# Substitutions in an antibody Fv modelled against ribonuclease VapC

The target was ribonuclease VapC from a Geodermatophilaceae bacterium.

Target sequence: MTRVLLDANVFLHAIGSDAVLRPACRRVLSMVEAGELVGEASALIVDEIVHVRNRRLGDRQQAVADGTAAAALCLLHPVAQEDVEAAMGLFVEAPRLQMRDAIHAAVARRYGLSVVLSRDRGFDGIPGLRRVDPADVEAIAALVAGSG

Starting Fv, numbered sequentially along each chain: VH: QVQLQQSDAELVKPGASVKISCKASGYTYTNLAMHWAKQKPEQGLEWIGYIPPFTGITKYNEKFKGKATLTADKSSSTAYMQLNSLTSEDSAVYFCKRNGIGHWGQGTTLTVSS VL: DIQMTQSPASLSVSVGETVTITCRASENTDMFLAWYQQKQGKSPQLLVYAGDNLADGVPSRFSGSGSGTQYSLKINSLQSEDFGSYYCQHGFFSPSTFGGGTRLEIK

In silico complex, binder last:
């Protein structure tokens, strides 16, 4: 099975309103739910999802429910001090990479993941990681076929 | 590969409670949510609810609020469903299903008989 | 909660026939619609996810279609092992629901 790192924005788009990204991200998450891809993430995605949803909704219970649903779908990896240290190095070297995404990348590398599902081009150029756009139907199909 | 092993069939009296278990094995992470469903003899499936062990914050089908209580033990990779105030309407096969896989546990038959 | 209306409730057919089962949701499911097969005495098994994607190992004679509130499962050239019950399900970010089921019986 192909193992992929899920960026928090995959979940946020799946519950958002973008006419292209909502259905694309929902399809990818359905593949993870079905076991056609092994979805993995750092625990930090829960923080991001809860933060964004609380700001958008003003409803703490619903924001936690959204973060919980995301966490319940994928294999969630802890964030250790060594991940933050590695992430600071990535952040300095990659000017388009946000610090939170650097942490996701560091965790992915420590757990042996080589693919990240994200629209954020900040993941491009990180050694050992290949970014795949969840809206790229052909690239996603190739990941699923390669897992078979 | 993930395997879901449910506890053995139960025969219980009306008014009692029962606790059905579902143990997940084959993966190292235990935060994936466990869903539960009910199927009465020769009837369809009803979703009961799910529990994500990460937060313990459950969601229930409204029909089963107060009837079912879902818990999880991360250290043993086991999810539990307790059914309270049992009646003959609770006689059914109960299935568990873990997120991220396409198959279910083998089912646990509950018979409530006076 | 989204209510799922599945039809027909039962269907008596012969091997080799083509069968279509439908599922209507009370509101837009945004492709979070799955189809399960359940053989008598067994647990449900995933056939189709996200409306139209076949699960790994499912024969190509099965296909899913639809979007929004209307979904169908089609079985071309039915085989003897295809008899059993079929369920649609909605779930993911909201409380999950099943359709009422379709019992597929040999004629």
């Amino acid at each position: 099975m192909t193992r992929v790192l899920l960026d928090a924005n995959v979940f946020l788009h799946a519950i958002g309103s973008d006419a292209v990204l909502r259905p694309a991200c929902r399809r990818v998450l359905s593949m993870v739910e079905a076991g056609e891809l092994v979805g993995e993430a750092s625990a930090l995605i829960v923080d991001e999802i809860v933060h964004v949803r609380n700001r958008r909704l003003g409803d703490r219970q619903q924001a936690v429910a959204d973060g919980t649903a995301a966490a319940a779908l994928c294999l969630l990896h802890p964030v250790a001090q060594e991940d933050v240290e590695a992430a600071m190095g990535l952040f300095v070297e990659a000017p388009r990479l946000q610090m939170r995404d650097a942490i996701h990348a560091a965790v992915a590398r420590r757990y042996g993941l080589s693919v990240v599902l994200s629209r954020d081009r900040g993941f491009d150029g990180i050694p050992g990681l290949r970014r795949v756009d969840p809206a790229d139907v052909e690239a996603i199909a190739a990941l699923v076929a390669g897992s078979g | 590969q993930v395997q879901l092993q449910q506890s053995d069939a139960e025969l219980v009296k009306p008014g009692a409670s029962v606790k059905i278990s579902c143990k997940a094995s084959g993966y190292t992470y235990t935060n994936l949510a466990m869903h539960w469903a009910k199927q009465k003899p020769e009837q369809g499936l009803e979703w009961i609810g799910y529990i994500p062990p990460f937060t313990g914050i459950t969601k229930y089908n409204e029909k089963f609020k107060g009837k079912a209580t879902l818990t999880a033990d991360k250290s043993s990779s086991t999810a539990y469903m307790q059914l309270n105030s049992l009646t003959s309407e609770d006689s059914a096969v109960y299935f568990c299903k873990r997120n991220g896989i396409g198959h279910w546990g083998q089912g646990t038959t509950l018979t409530v008989s006076s | 909660d989204i209510q799922m209306t599945q039809s027909p409730a039962s269907l008596s057919v012969s091997v080799g026939e083509t069968v279509t089962i439908t599922c209507r949701a009370s509101e837009n499911t945004d492709m979070f619609l799955a189809w399960y097969q359940q053989k008598q005495g067994k647990s449900p098994q995933l056939l189709v996810y996200a409306g139209d994607n076949l699960a790994d190992g499912v024969p190509s004679r099965f296909s899913g279609s639809g979007s929004g509130t209307q979904y169908s499962l089609k079985i071309n050239s039915l085989q003897s092992e295809d008899f059993g019950s079929y369920y649609c399900q909605h779930g993911f970010f909201s409380p999950s629901t099943f359709g009422g089921g379709t019992r597929l019986e040999i004629k």

All structures and outcomes described here were computed, and none was confirmed by experiment.

## Heavy P52I, light M31Y and light G91Y

The variant combining heavy P52I, light M31Y and light G91Y scored below the starting design, which remained the baseline. In CDR-H2, heavy P52 had rested against target T68, whereas the isoleucine lay against A72. Light M31 had only grazed target R27, and its replacement packed on P23. Light Y91 reached target S30 and E33, hydrogen bonding to the serine, where glycine had made no lasting contact.

These gains came with losses: heavy Y29, L32 and F54 parted from target L75, L73 and A71, respectively. The bulkier side chains may have unseated the heavy chain, although no single substitution could be blamed.

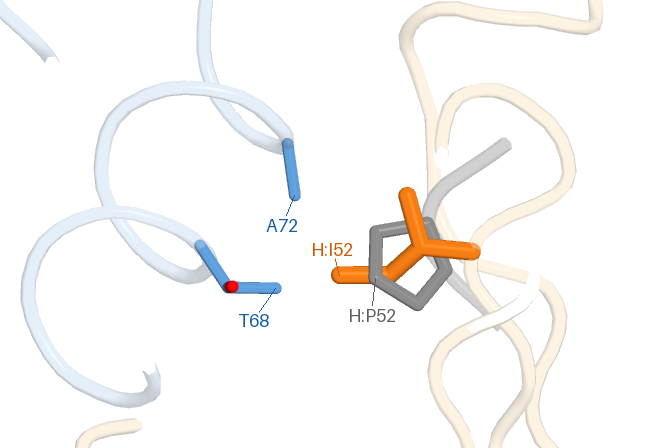
Heavy P52I beside target T68 and A72, with the old side chain in gray, the new one in orange and target residues in blue. Each close-up shows one of several predicted models, with close polar atoms joined by dashes; only those that persist from model to model count as bonds in the text.

## Heavy I101S

Predicted affinity was higher with heavy I101S, and this variant became the baseline. Isoleucine and serine made the same main-chain hydrogen bond from CDR-H3 to the backbone of target E33, so that bond did not need a large hydrophobic side chain. Elsewhere, light F93 gained contact with target F11. The smaller, polar residue may have let the loop settle more comfortably, but its own contacts did not account for the improvement.

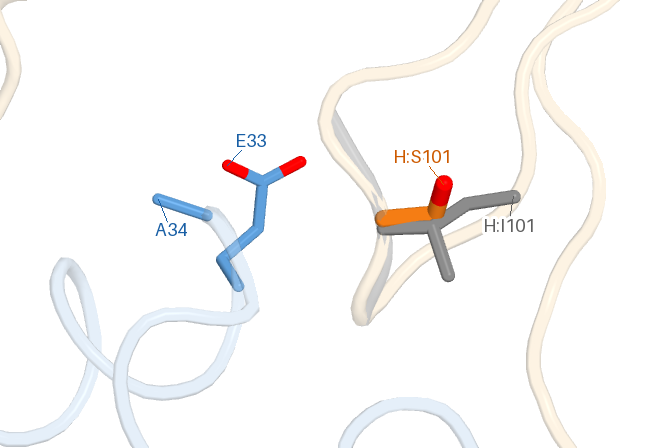
Heavy I101S with target E33 and A34.

## Light P95V

Light P95V was superior by the score and was carried forward. Neither residue at this CDR-L3 position touched the target consistently, so the effect was probably indirect. Removing the proline ring frees the backbone, which may have repositioned the nearby aromatic residues. Light F92 left target L73 for A14 and I15, and light F32 picked up L29. Heavy N31 meanwhile lost a hydrogen bond to the backbone of target L76.

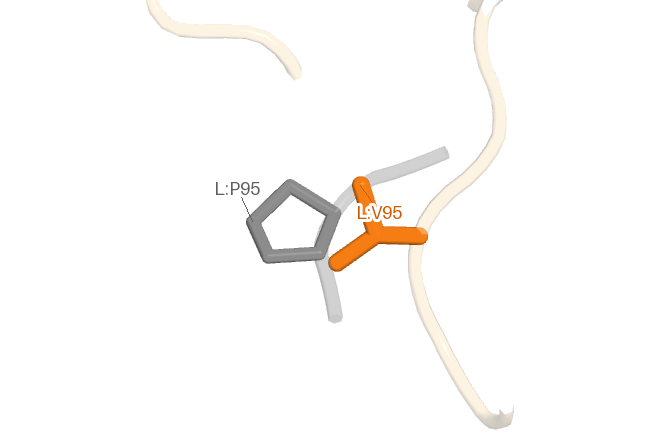
Light P95V, with no target residue near enough to be drawn.

## Light A55K

Light A55K left the score essentially unchanged and was not retained. The CDR-L2 alanine had scarcely reached target E36, whereas lysine formed a salt bridge with it and a hydrogen bond to the backbone of A34. However, heavy S101 and G102 lost their main-chain bonds to target E33 and A34. The new charge pair thus appeared to be offset by weaker anchoring of CDR-H3 on the same stretch of target.

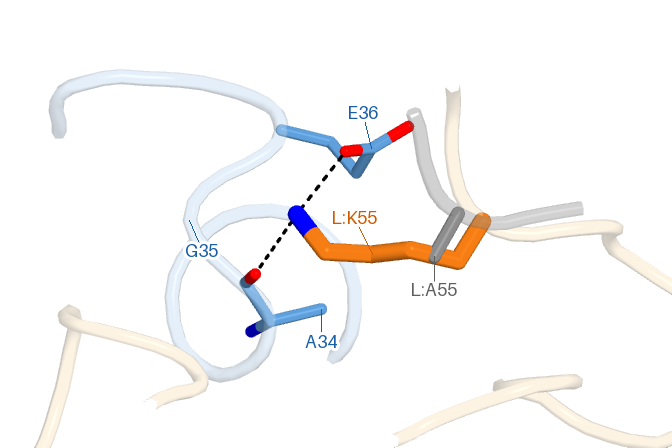
Light A55K with target A34, G35 and E36.

## Light S94L

The light S94L variant scored far below the baseline and was discarded. Serine in CDR-L3 had only brushed target A69, while leucine packed against both A69 and L73. Although a hydrophobic side chain suits such a patch, heavy N99 already occupied part of it. That residue lost its contact with target L73 and its hydrogen bond to the A72 backbone, and heavy S101 lost its bond to E33. The leucine probably crowded out CDR-H3.

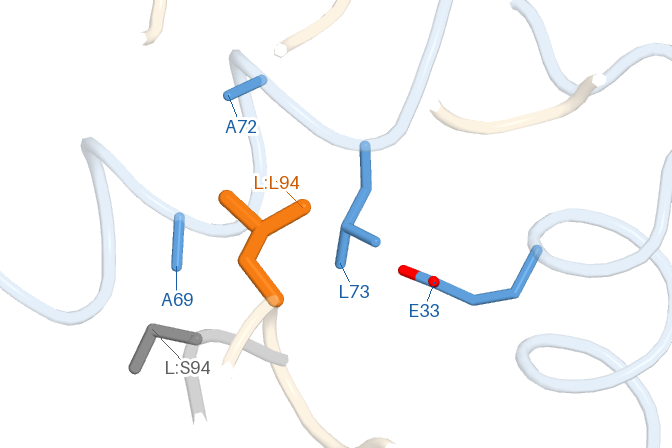
Light S94L among target E33, A69, A72 and L73.

## Heavy Y27D, heavy T55A and light S94G

Together, heavy Y27D, heavy T55A and light S94G were predicted to destabilize the complex severely, and none was kept. Heavy T55 had packed on target T68 and hydrogen bonded to it, but alanine, lacking the hydroxyl, did neither. Heavy D27 gave up the tyrosine's marginal contact with target V38 and L75, while light G94 skimmed A69 as serine had. Heavy L32 and N99 also came away from target L73, and heavy N31 lost its bond to the A71 backbone. Loss of the threonine was the most visible direct cost, though altered loop shapes could have mattered as much.

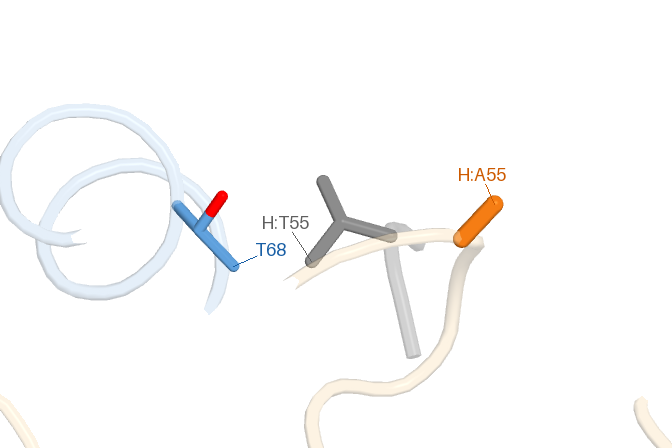
Heavy T55A beside target T68.

## Heavy L32R, light D30N and light L54S

Heavy L32R with light D30N and light L54S was markedly inferior by the score, so the baseline stood. The variant could not be placed reliably on the target, leaving only the earlier contacts to interpret. Heavy L32 had lain against target L73, C74 and L75, a nonpolar surface poorly suited to arginine. Light D30 had formed salt bridges with target R22 and R26, which neutral asparagine cannot make. Light L54 had had no regular partner on the target. Either of the first two substitutions was a plausible cause.

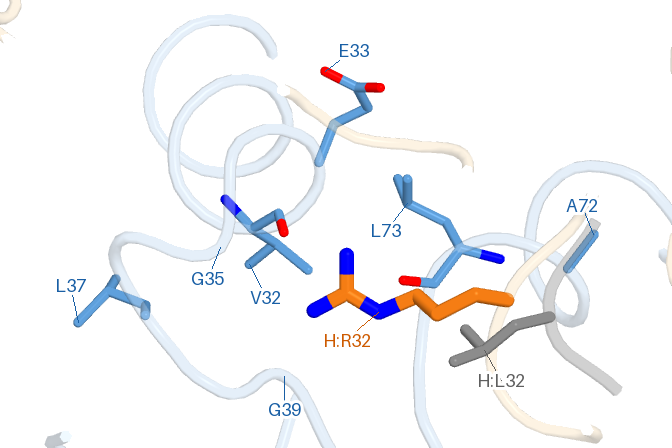
Heavy L32R, with the variant superimposed on the earlier design's pose, near target V32, E33, G35, L37, G39, A72 and L73.

## Heavy G100A

Predicted affinity was much lower with heavy G100A, which was set aside. The CDR-H3 glycine had made a main-chain hydrogen bond to target E33, and alanine merely packed against that residue. Neighbouring heavy N99 lost its bond to the target A72 backbone, and heavy L32 lost contact with L73 and L75. In the loop as it then stood, there seemed to be too little room for an added methyl group.

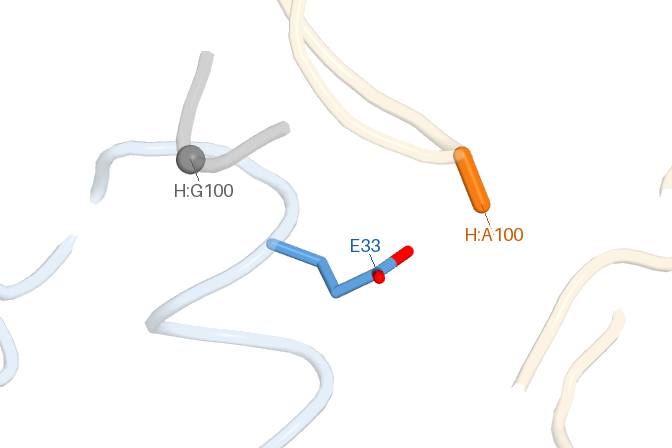
Heavy G100A beside target E33, with the old binder superimposed on the new pose.

## Heavy N99H

Heavy N99H scored well below the baseline and was dropped. Histidine preserved the packing on target L73 and also touched A72, but lacked the asparagine's hydrogen bond to the A72 backbone. In CDR-H1, heavy N31 lost its bonds to the backbone of target A71 and C74, and heavy L32 left L73. The spread of these losses suggested that the ring was too bulky and displaced the adjacent loop.

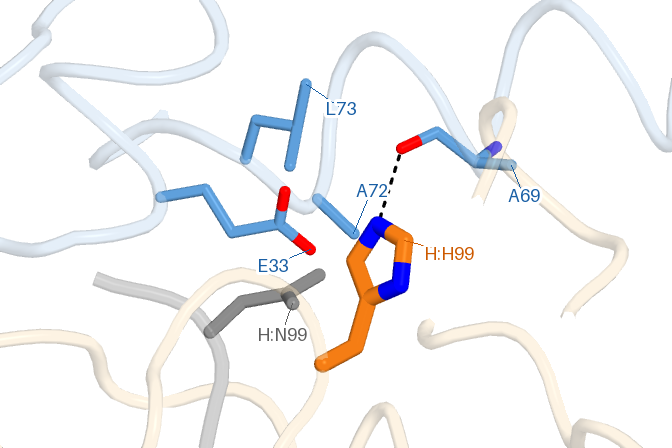
Heavy N99H with target E33, A69, A72 and L73.

## Heavy N99A, heavy G102S and light M31Y

The combination of heavy N99A, heavy G102S and light M31Y was predicted to stabilize the complex, and all three entered the baseline. Heavy A99 kept the contact with target L73 without bonding to A72. That bond was therefore dispensable in this setting, consistent with size having been the difficulty with histidine. Heavy S102 only grazed target A34, giving up the glycine's main-chain bond.

Light Y31 packed against target R27, which methionine had hardly reached, and an aromatic ring is a good partner for arginine. The same tyrosine had contacted P23 in the earlier, lower-scoring combination, so its individual contribution remained unresolved.

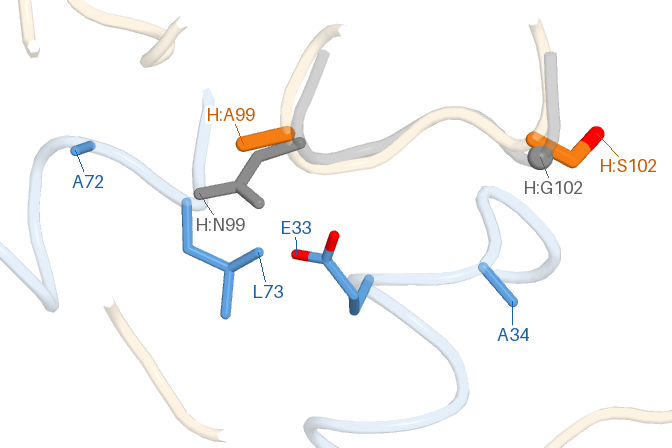
Heavy N99A and G102S with target E33, A34, A72 and L73.

## Heavy G100A and light F93L

Paired with light F93L, heavy G100A scored above the baseline, and both substitutions were adopted. The alanine again lacked the glycine's bond to target E33, but now packed on the hydrophobic V32 and L73. Light L93 retained the phenylalanine's contacts with target F11, I15 and A69 while releasing L29, and light F32 gained contact with E33.

The contrast with heavy G100A alone showed a dependence on context. The smaller residues now at heavy 99 and light 93 may have made room for the methyl group, although the variants did not separate these effects from the other intervening substitutions.

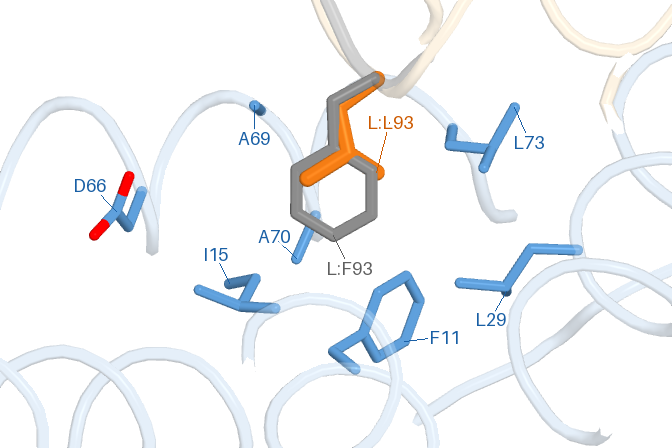
Light F93L among target F11, I15, L29, D66, A69, A70 and L73.

## Heavy S102D

Heavy S102D lowered the predicted affinity and was not kept. Like serine, aspartate made only glancing contact with target A34, yet heavy P52 and T55 both lost their packing on T68. A negative charge near target E33 and E36 may have been unfavorable, but the local contacts offered no clear explanation.

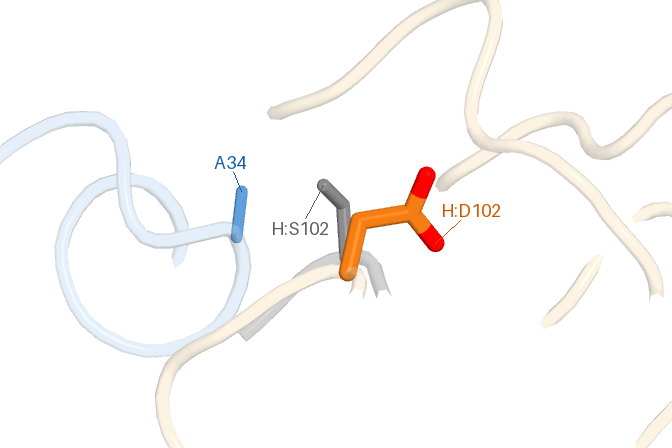
Heavy S102D beside target A34.

## Light D30W

Light D30W was far inferior by the score and was rejected. Tryptophan covered target R22, P23 and R26, the same residues that the CDR-L1 aspartate had engaged, but could not reproduce its salt bridges to the arginines. Heavy F54 also lost contact with target T68 and A72. This single substitution suggested that charge mattered more than contact area here, in keeping with the poor result of the variant containing light D30N.

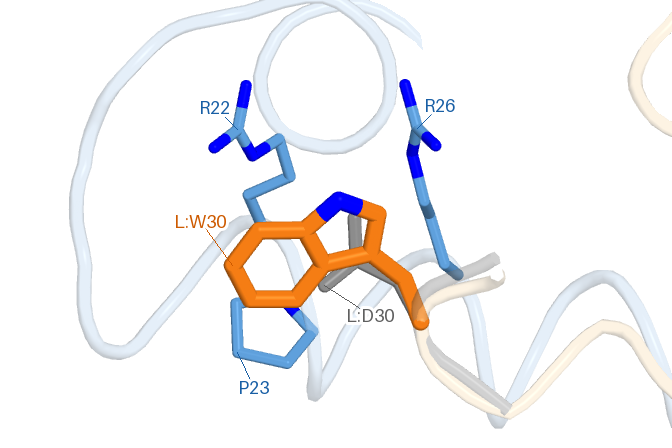
Light D30W with target R22, P23 and R26.

## Light Y49W and light A50S

The variant carrying light Y49W and A50S scored below the baseline, which was left unchanged. At framework position 49, tryptophan contacted target M31, A34, E36 and V144 just as tyrosine had, so the larger ring found no new partner. Light S50 exchanged the alanine's packing on target M31 for a hydrogen bond to S30. Heavy F54 came away from target T68 and A72, and light D30 from P23, suggesting a shift across the interface that could not be assigned to either substitution.

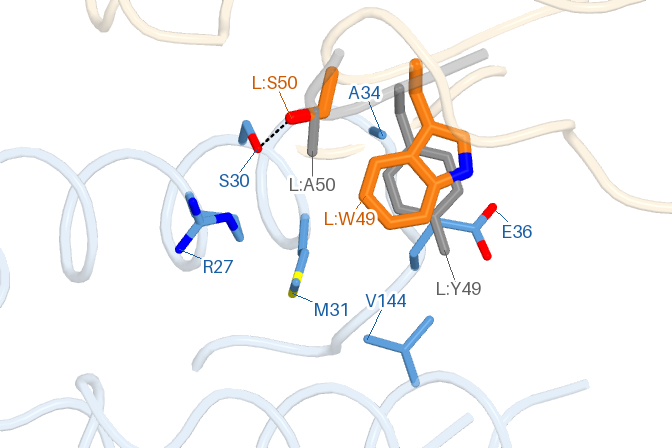
Light Y49W and A50S with target R27, S30, M31, A34, E36 and V144.

## The resulting design

The best design carried heavy N99A, G100A, I101S and G102S with light M31Y, F93L and P95V. It scored far above the starting Fv, and its interface was predicted with confidence.

Final sequence: VH: QVQLQQSDAELVKPGASVKISCKASGYTYTNLAMHWAKQKPEQGLEWIGYIPPFTGITKYNEKFKGKATLTADKSSSTAYMQLNSLTSEDSAVYFCKRAASSHWGQGTTLTVSS VL: DIQMTQSPASLSVSVGETVTITCRASENTDYFLAWYQQKQGKSPQLLVYAGDNLADGVPSRFSGSGSGTQYSLKINSLQSEDFGSYYCQHGFLSVSTFGGGTRLEIK

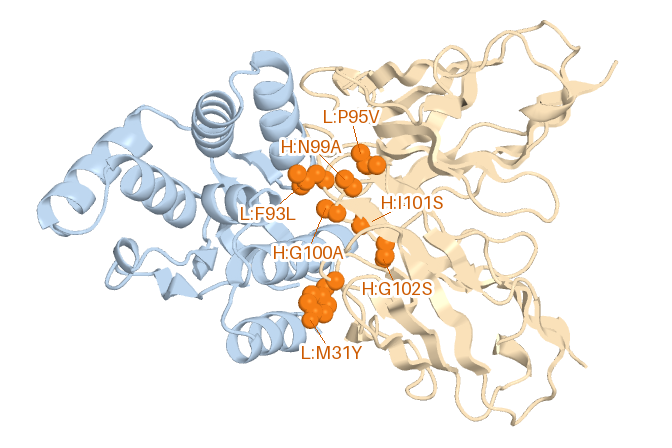
The whole final complex, with the target in pale blue, the binder in pale orange and side chains that differ from the start as orange spheres.

## What the target asks of a binder

The predictions favored a heavy chain fitted closely to target residues 68–76. Heavy N31 and the main chain of heavy A33 supplied hydrogen bonds to the exposed backbone, hydrophobic heavy L32 covered L73–L75, and heavy P52, F54 and T55 gathered around T68. Small side chains were preferred at heavy 99–102, with alanines against target V32 and L73 and the main chain of heavy S101 bonded to E33. Alanine at heavy 100 was favored only alongside other substitutions.

The preferred design also matched charges, pairing light D30 with target R22 and R26, light D52 with R27, and heavy K97 with E33. Light Y31, F32 and Y49 laid aromatic rings along target residues 26–36, while light F92 and L93 provided nonpolar cover for F11, A14 and I15, with valine preferred to proline at light 95.

The predictions argued against bulk at heavy 99 or light 94, an acidic residue at heavy 102, and loss of the negative charge at light 30. New contacts brought no predicted benefit when they came at the expense of the heavy chain's hold around target E33 and L73.